A tyrosine sits on the surface of the target, a bacterial DUF6378 domain-containing protein, at the edge of a nonpolar patch flanked by arginines. A helical minibinder of 94 residues was modelled against this site. All structures were computed, and whether a change strengthened, weakened or preserved binding was likewise calculated rather than measured.

Target sequence: MNKLRSEILSAADKLINEDKAKEHGKASITMRRVARLWEAYLDLPEGTITPADACAMMSLLKKARFRMKKSRDNIIDDCGYTALQGELEERS

Starting binder: DKKKDVKKILAFMDGFEAGIKEQDEIFDELEKKKKGKKLSKKAKKLLKKLGLEDVIEEAEDEEEIEMKIAKVVAKKLGKALLKKILKEDDDDDD

Structure prediction before any mutation:
């Protein structure tokens, strides 16, 4: 019997290594583009939000969405963004 | 009204994630063009609708392209969100 927490973490690992990297190249490039969108929407200077910051902001967005609609997908996405945040912070 | 506030928050979250997808689609088409492939008619219509035709042909700096695309997508997101907010005010059935 696998633990439910392990299933969630495994799904997040699969998601960030297979689906998103395939469509957008490197994770850092993908999250840089998300950061530019946050900057443009919030009217902030370019470079204010790092790719790791964008991961944190998407993580918070998924937490808020989960509060409004209980879905495991939001939890899995949140775990994925947090893991990417950690990776991008350590490599930058 | 809390019901209206929740709808506005949901509209923003849905719109922002849709904006990420739209931005990704534009970058996918740009990658095809850089590899020597022709842009589809659908892609040309999208770029024209967004006012990005000249940016794509003239810009050489990837960061410049990224910022210009982000600004166009963010502006579209803001207009769509504003329209939803104004429509919700008109549909006051409470």
């Amino acid at each position: 019997m696998n633990k439910l927490r392990s299933e969630i973490l495994s799904a997040a690992d699969k998601l960030i290594n297979e689906d998103k990297a395939k469509e957008h190249g490197k994770a850092s490039i993908t999250m840089r583009r998300v950061a530019r969108l946050w900057e443009a929407y919030l009217d902030l200077p370019e470079g204010t939000i790092t790719p790791a910051d964008a991961c944190a902001m998407m993580s918070l967005l998924k937490k808020a969405r989960f509060r409004m609609k209980k879905s495991r997908d939001n939890i899995i996405d949140d775990c994925g963004y947090t893991a990417l945040q950690g990776e991008l912070e350590e490599r930058s | 009204d809390k019901k209206k506030d929740v709808k506005k928050i949901l509209a923003f979250m849905d719109g922002f994630e849709a904006g990420i997808k739209e931005q990704d689609e534009i970058f996918d088409e740009l990658e095809k063009k850089k590899k020597g492939k022709k842009l589809s008619k659908k892609a040309k219509k999208l770029l024209k609708k967004l006012g990005l035709e000249d940016v794509i042909e003239e810009a050489e700096d990837e960061e410049e392209i990224e910022m210009k695309i982000a600004k166009v997508v963010a502006k579209k997101l803001g207009k769509a969100l504003l329209k939803k907010i104004l429509k919700e005010d008109d549909d006051d059935d409470d």

The binder met the target through its first and fourth helices. Each step made substitutions in the running best, initially the starting binder, and they were carried forward only if predicted binding improved.

## Step 1: I9L, M13I, Q23A

With I9L, M13I and Q23A, predicted binding weakened sharply. In the first helix, I9 had rested on target M68, M13 on target L61, A64, R65 and M68, and Q23 on target L37 while hydrogen-bonding to the target R33 backbone. The variant had no reliable pose, leaving the cause unclear.

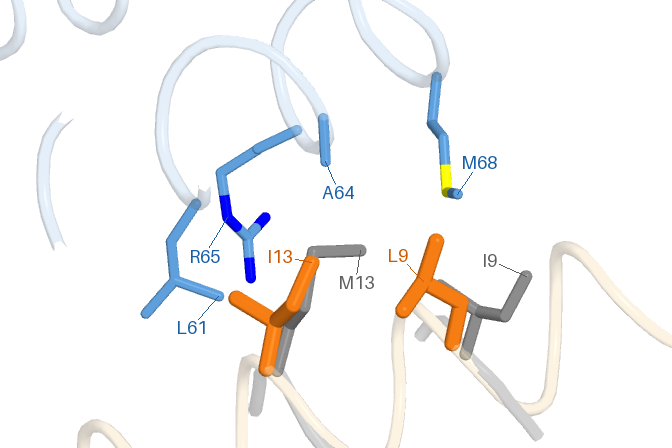
M13I and I9L near target L61, A64, R65 and M68, with old side chains gray, new ones orange and target residues blue. Throughout, dashed lines are the polar contacts of just the one model drawn; the text goes by what most predictions agree on, which may be fewer bonds.

## Step 2: D14Y, I20Y, D28Y

With D14Y, I20Y and D28Y in place, predicted binding fell steeply. D14 had formed a salt bridge with target R65, I20 had nestled against target V34 and M58, and D28 had no stable partner. Lost charge or added bulk may have been responsible, but the complex could not be modelled with confidence.

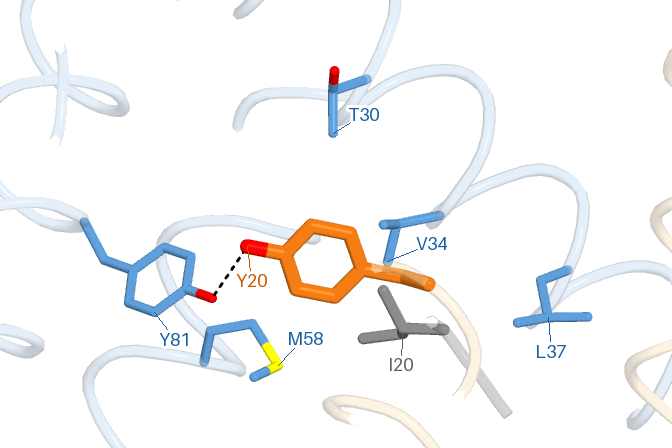
I20Y near target V34, L37 and M58.

## Step 3: F12S, E17F, L81V

The sequence containing F12S, E17F and L81V was predicted to bind much more loosely. Serine gave up F12's packing against target W38 and only grazed target Y41. F17 traded salt bridges with target K62 and R65 for packing there and on target M58 and L61, while position 81 stayed marginal. The new packing apparently could not repay the losses.

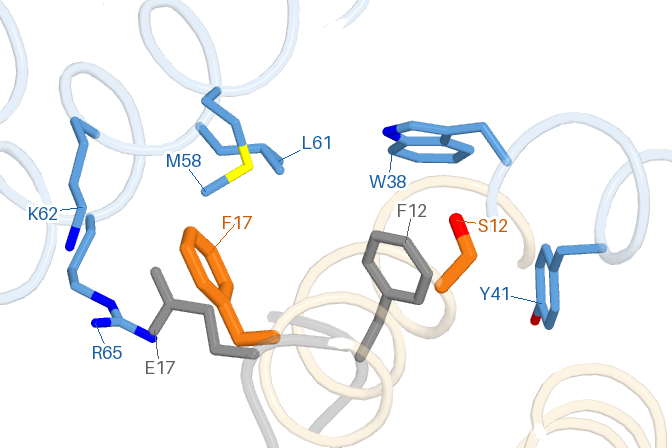
E17F and F12S with target W38, Y41, K62 and R65.

## Step 4: Q23N, D24L, F27V

With Q23N, D24L and F27V, computed binding weakened greatly. Q23 and F27, both contacts of target R33, were shortened, while D24 had no steady partner. Reduced reach was a possible cause, though no dependable pose emerged to show it.

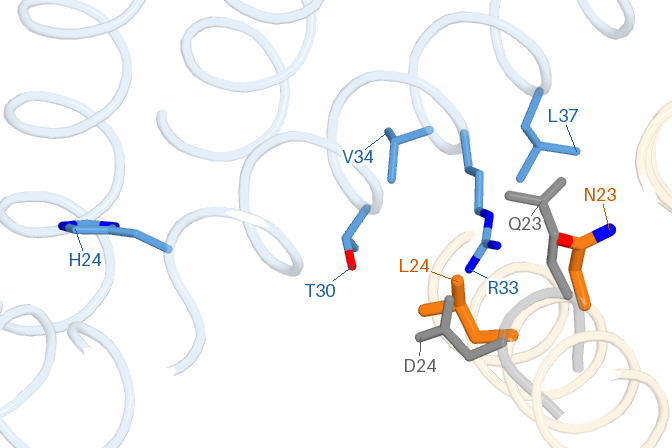
Q23N and D24L near target R33, V34 and L37.

## Step 5: V6E, M67V

With V6E and M67V in place, predicted binding rose, giving a new running best. E6 brushed target M68, where valine had made no lasting contact. In the fourth helix, M67 had spanned target R36, A40 and E46, whereas V67 kept only the last. The contacts did not explain the gain.

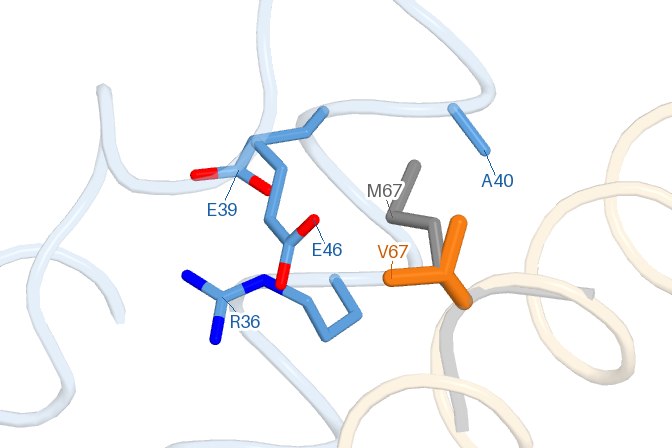
M67V with target R36, A40 and E46.

## Step 6: F27Q

The sequence containing F27Q was predicted to bind far more loosely. Glutamine still lay against target R33, but binder E62 lost its salt bridges to target R32 and R33, despite new ones forming elsewhere. A large nonpolar side chain probably suited the arginine's hydrocarbon stem better than an amide did.

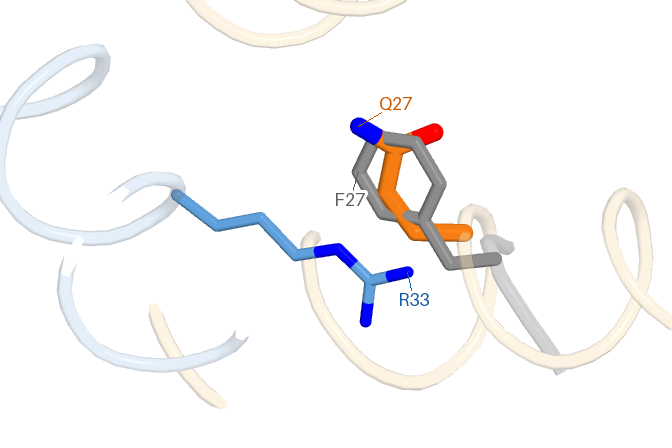
F27Q beside target R33.

## Step 7: M13F, F16Y, K71E

With M13F, F16Y and K71E, modelled binding weakened severely. F13 lost methionine's contact with target M68, and Y16 hydrogen-bonded to target W38 but left target M58. Position 71 remained peripheral. A stiff ring and a hydroxyl may have fitted this nonpolar patch poorly, though neither was tested alone.

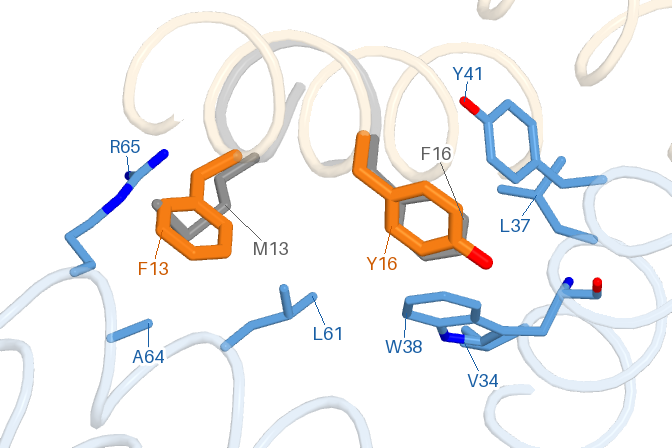
F16Y and M13F with target L37, W38, L61 and R65.

## Step 8: G78K

With G78K in place, predicted binding rose, and this became the running best. Glycine had offered no stable contact. Lysine lay along target Y41, hydrogen-bonded to the backbone of target A40 and Y41, and formed a salt bridge with target D43. Its long stem and charged tip seemed to suit a ring beside an acidic loop. Binder F16 also gained contact with target Y41.

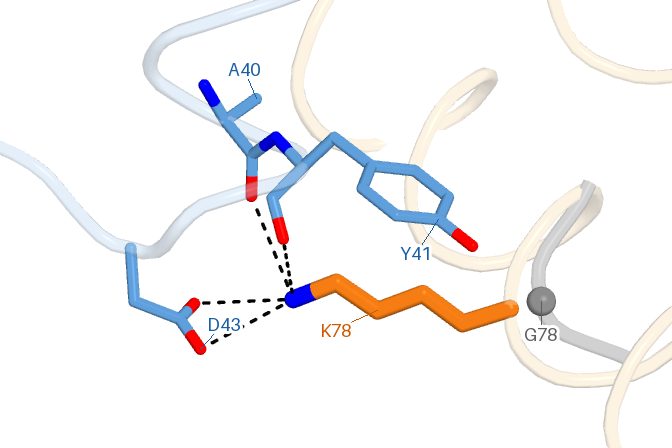
G78K with target A40, Y41 and D43.

## Step 9: E6W, D14A, E63I

The sequence containing E6W, D14A and E63I was predicted to bind more loosely. W6 packed against target R67 and M68, and I63 removed a negative charge near target E46. However, A14 could not pair with target R65, and binder M13 lost its backbone hydrogen bond to that arginine. These losses plausibly outweighed the gains.

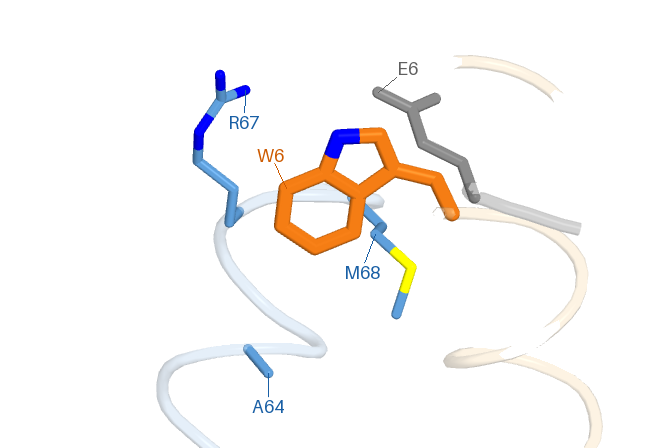
E6W with target A64, R67 and M68.

## Step 10: M13I

With M13I, predicted binding held steady. Isoleucine retained target L61, A64 and R65, but lost target M68 and the hydrogen bond. Binder E6 settled against target M68, perhaps compensating.

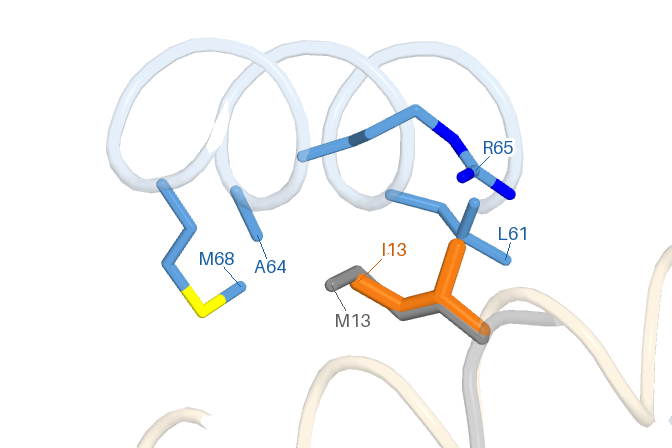
M13I with target L61, A64, R65 and M68.

## Step 11: F27L

With F27L in place, computed binding stayed level. Leucine still covered target R33, which exchanged a salt bridge with binder E62 for ones with binder D24 and D28. Set beside F27Q, this suggested that nonpolar bulk mattered more here than aromaticity.

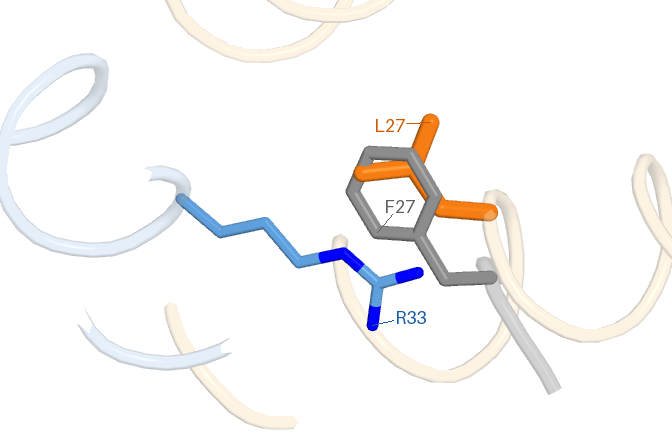
F27L beside target R33.

## Step 12: I9L, V72A, V73I

The sequence containing I9L, V72A and V73I was predicted to bind more tightly and became the running best. L9 still met target M68, I73 still met target L37, and position 72 had no steady partner. Binder Q23 shifted its packing from target L37 to R33. A snugger fit was plausible, but no single substitution could be credited.

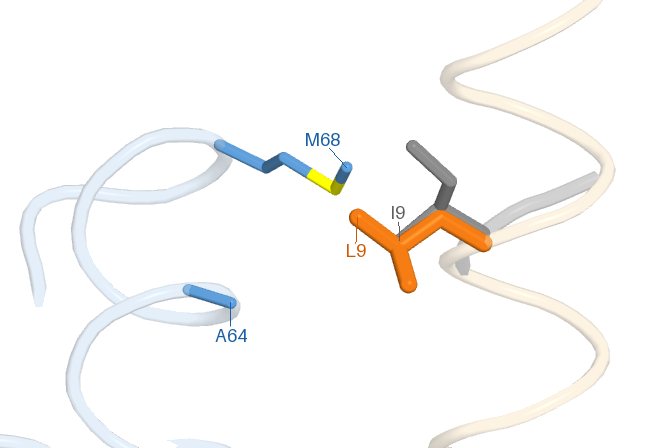
I9L with target A64 and M68.

## Step 13: L77Y

With L77Y, predicted binding was essentially unchanged. Leucine had packed against target Y41, while tyrosine only skimmed it, suggesting that this contact was not critical.

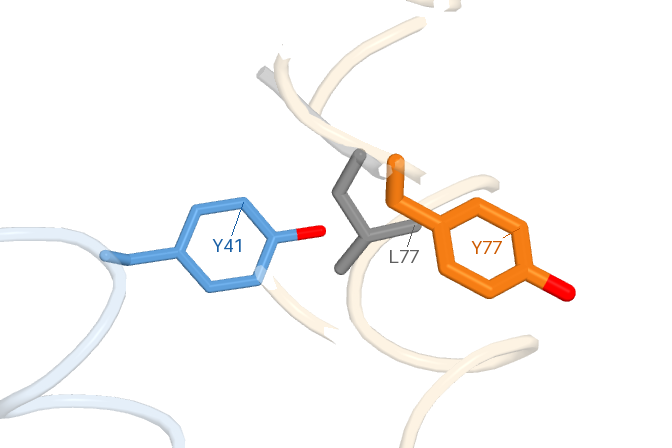
L77Y beside target Y41.

## Step 14: V67M, K78G

With V67M and K78G in place, predicted binding fell. M67 touched target E46 as valine had, but glycine surrendered the lysine's hold on target A40, Y41 and D43. Given step 8, that was the likelier cause.

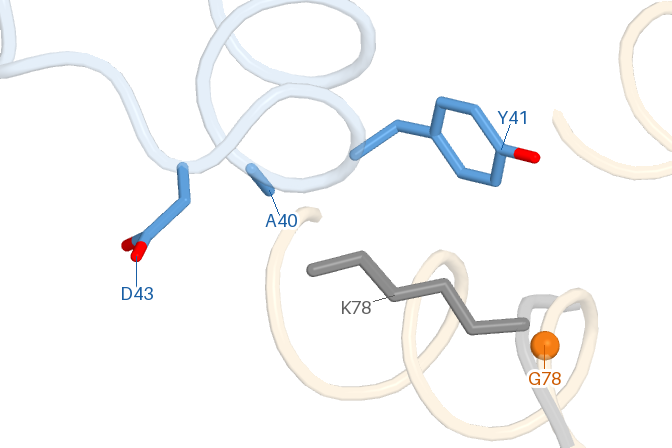
K78G with target A40, Y41 and D43.

## Step 15: D14E, I73K

The sequence containing D14E and I73K was predicted to bind much more loosely. E14 preserved the salt bridge to target R65, although binder M13's hydrogen bond there vanished. K73 largely abandoned target L37. Placing a charge beside that leucine may have been costly, but the effects were not separated.

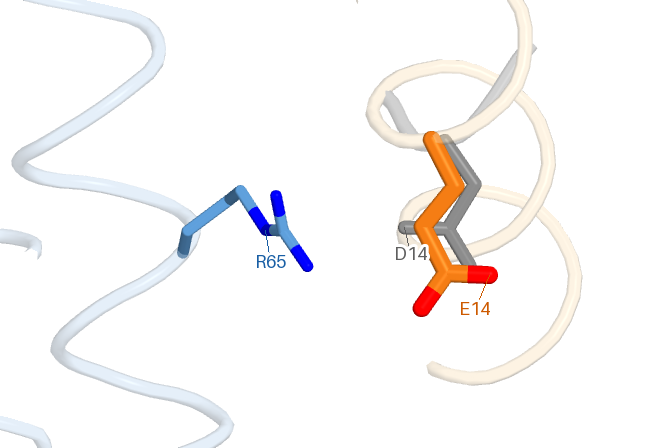
D14E beside target R65.

## Step 16: D24Y, E31T

With D24Y and E31T, modelled binding held steady. Neither original residue had a stable partner. Y24 reached target A21, T31 stayed free, and binder F16 lost target M58, with no apparent net benefit.

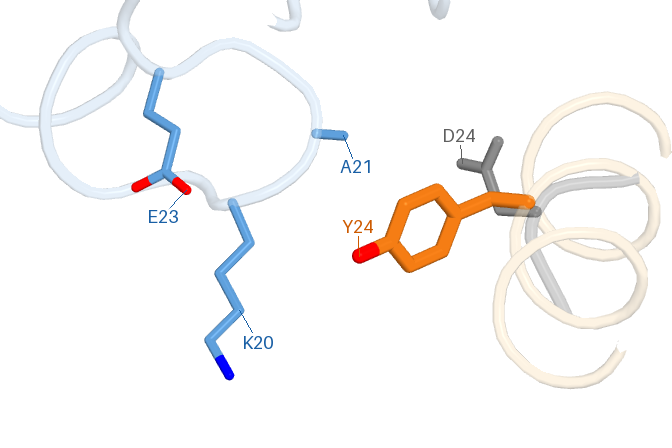
D24Y near target K20, A21 and E23.

## Step 17: F16I, E17A

With F16I and E17A in place, predicted binding fell. I16 kept target W38 and Y41 and gained L61, but no longer reached target L37 or M58. A17 lost all steady contact, including the salt bridges to target K62 and R65. Either loss could have accounted for the decline.

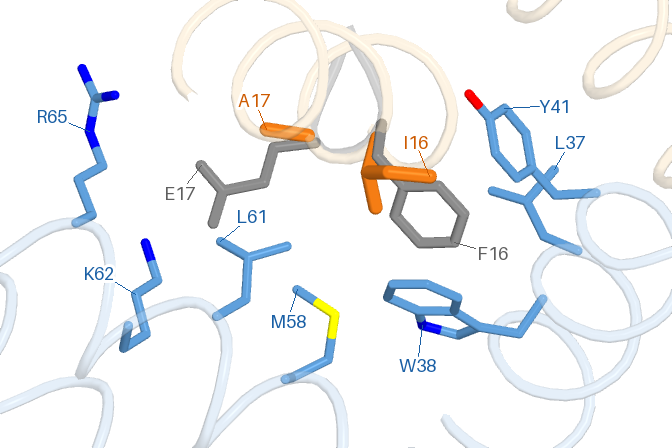
F16I and E17A with target L37, W38, M58, K62 and R65.

## Step 18: K8I, Q23M, D90A

The sequence containing K8I, Q23M and D90A was predicted to bind about as tightly as the running best. Positions 8 and 90 stayed clear of the target. M23 exchanged the hydrogen bond to the target R33 backbone for packing across target R33, V34 and L37, seemingly an even trade.

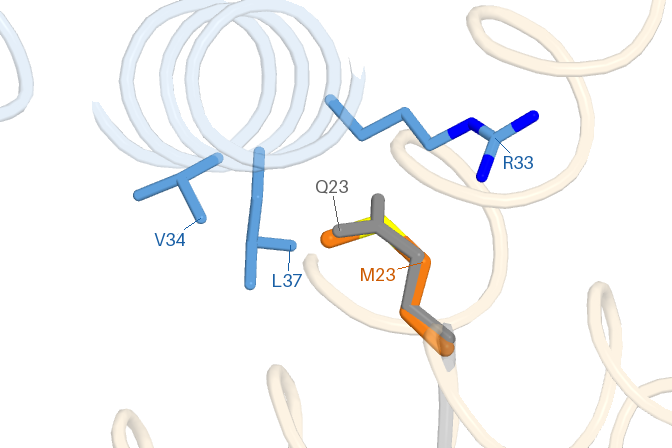
Q23M with target R33, V34 and L37.

## Step 19: Q23M, K78G

With Q23M and K78G, predicted binding weakened. M23 lay against target R33 and L37 without the hydrogen bond, while G78 again left target A40, Y41 and D43 behind. Since step 18 had tolerated M23, losing the lysine probably drove the decline.

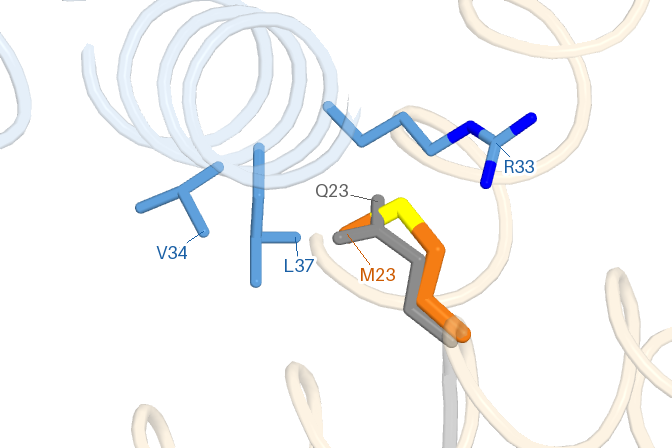
Q23M near target R33, V34 and L37.

## What the predictions favored

The best design overall came from step 12 and carried V6E, I9L, M67V, V72A, V73I and G78K. It had a confidently modelled interface and was predicted to bind far better than the starting binder.

Final binder: DKKKDEKKLLAFMDGFEAGIKEQDEIFDELEKKKKGKKLSKKAKKLLKKLGLEDVIEEAEDEEEIEVKIAKAIAKKLKKALLKKILKEDDDDDD

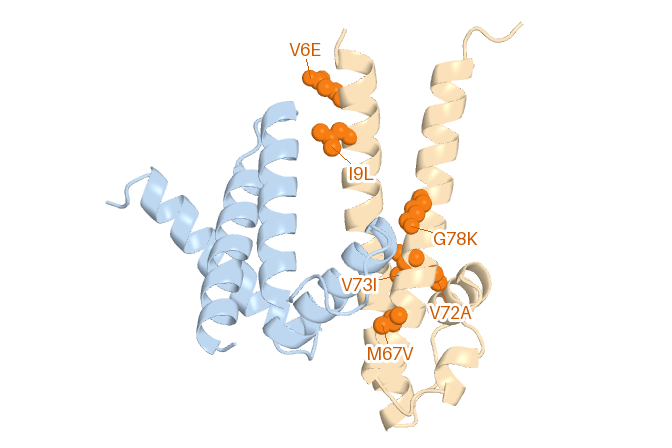
The final complex, with the target pale blue, the binder pale orange and side chains that differ from the start as orange spheres.

The predictions favored a nonpolar core: binder F12 and F16 against target W38 and Y41, I20 against target V34 and M58, methionine or isoleucine at 13 against target L61, and L9 and I73 against target M68 and L37. Target R33 was best served by phenylalanine or leucine at 27, with a long side chain, glutamine or methionine, at 23.

Around that core, they favored complementary charges. Binder D14 and E17 faced target R65 and K62, and binder E62, E63 and E66 faced target R32 and R33. Lysine at 78, linking target A40, Y41 and D43, was the only gain traced to a single substitution.

The clearest things to avoid were glutamine at 27 and glycine at 78. On evidence from combined substitutions only, the predictions also disfavored polar or charged replacements at 12, 16 and 73, extra aromatic bulk at 13 and 20, short side chains at 23, and removal of the acids at 14 and 17.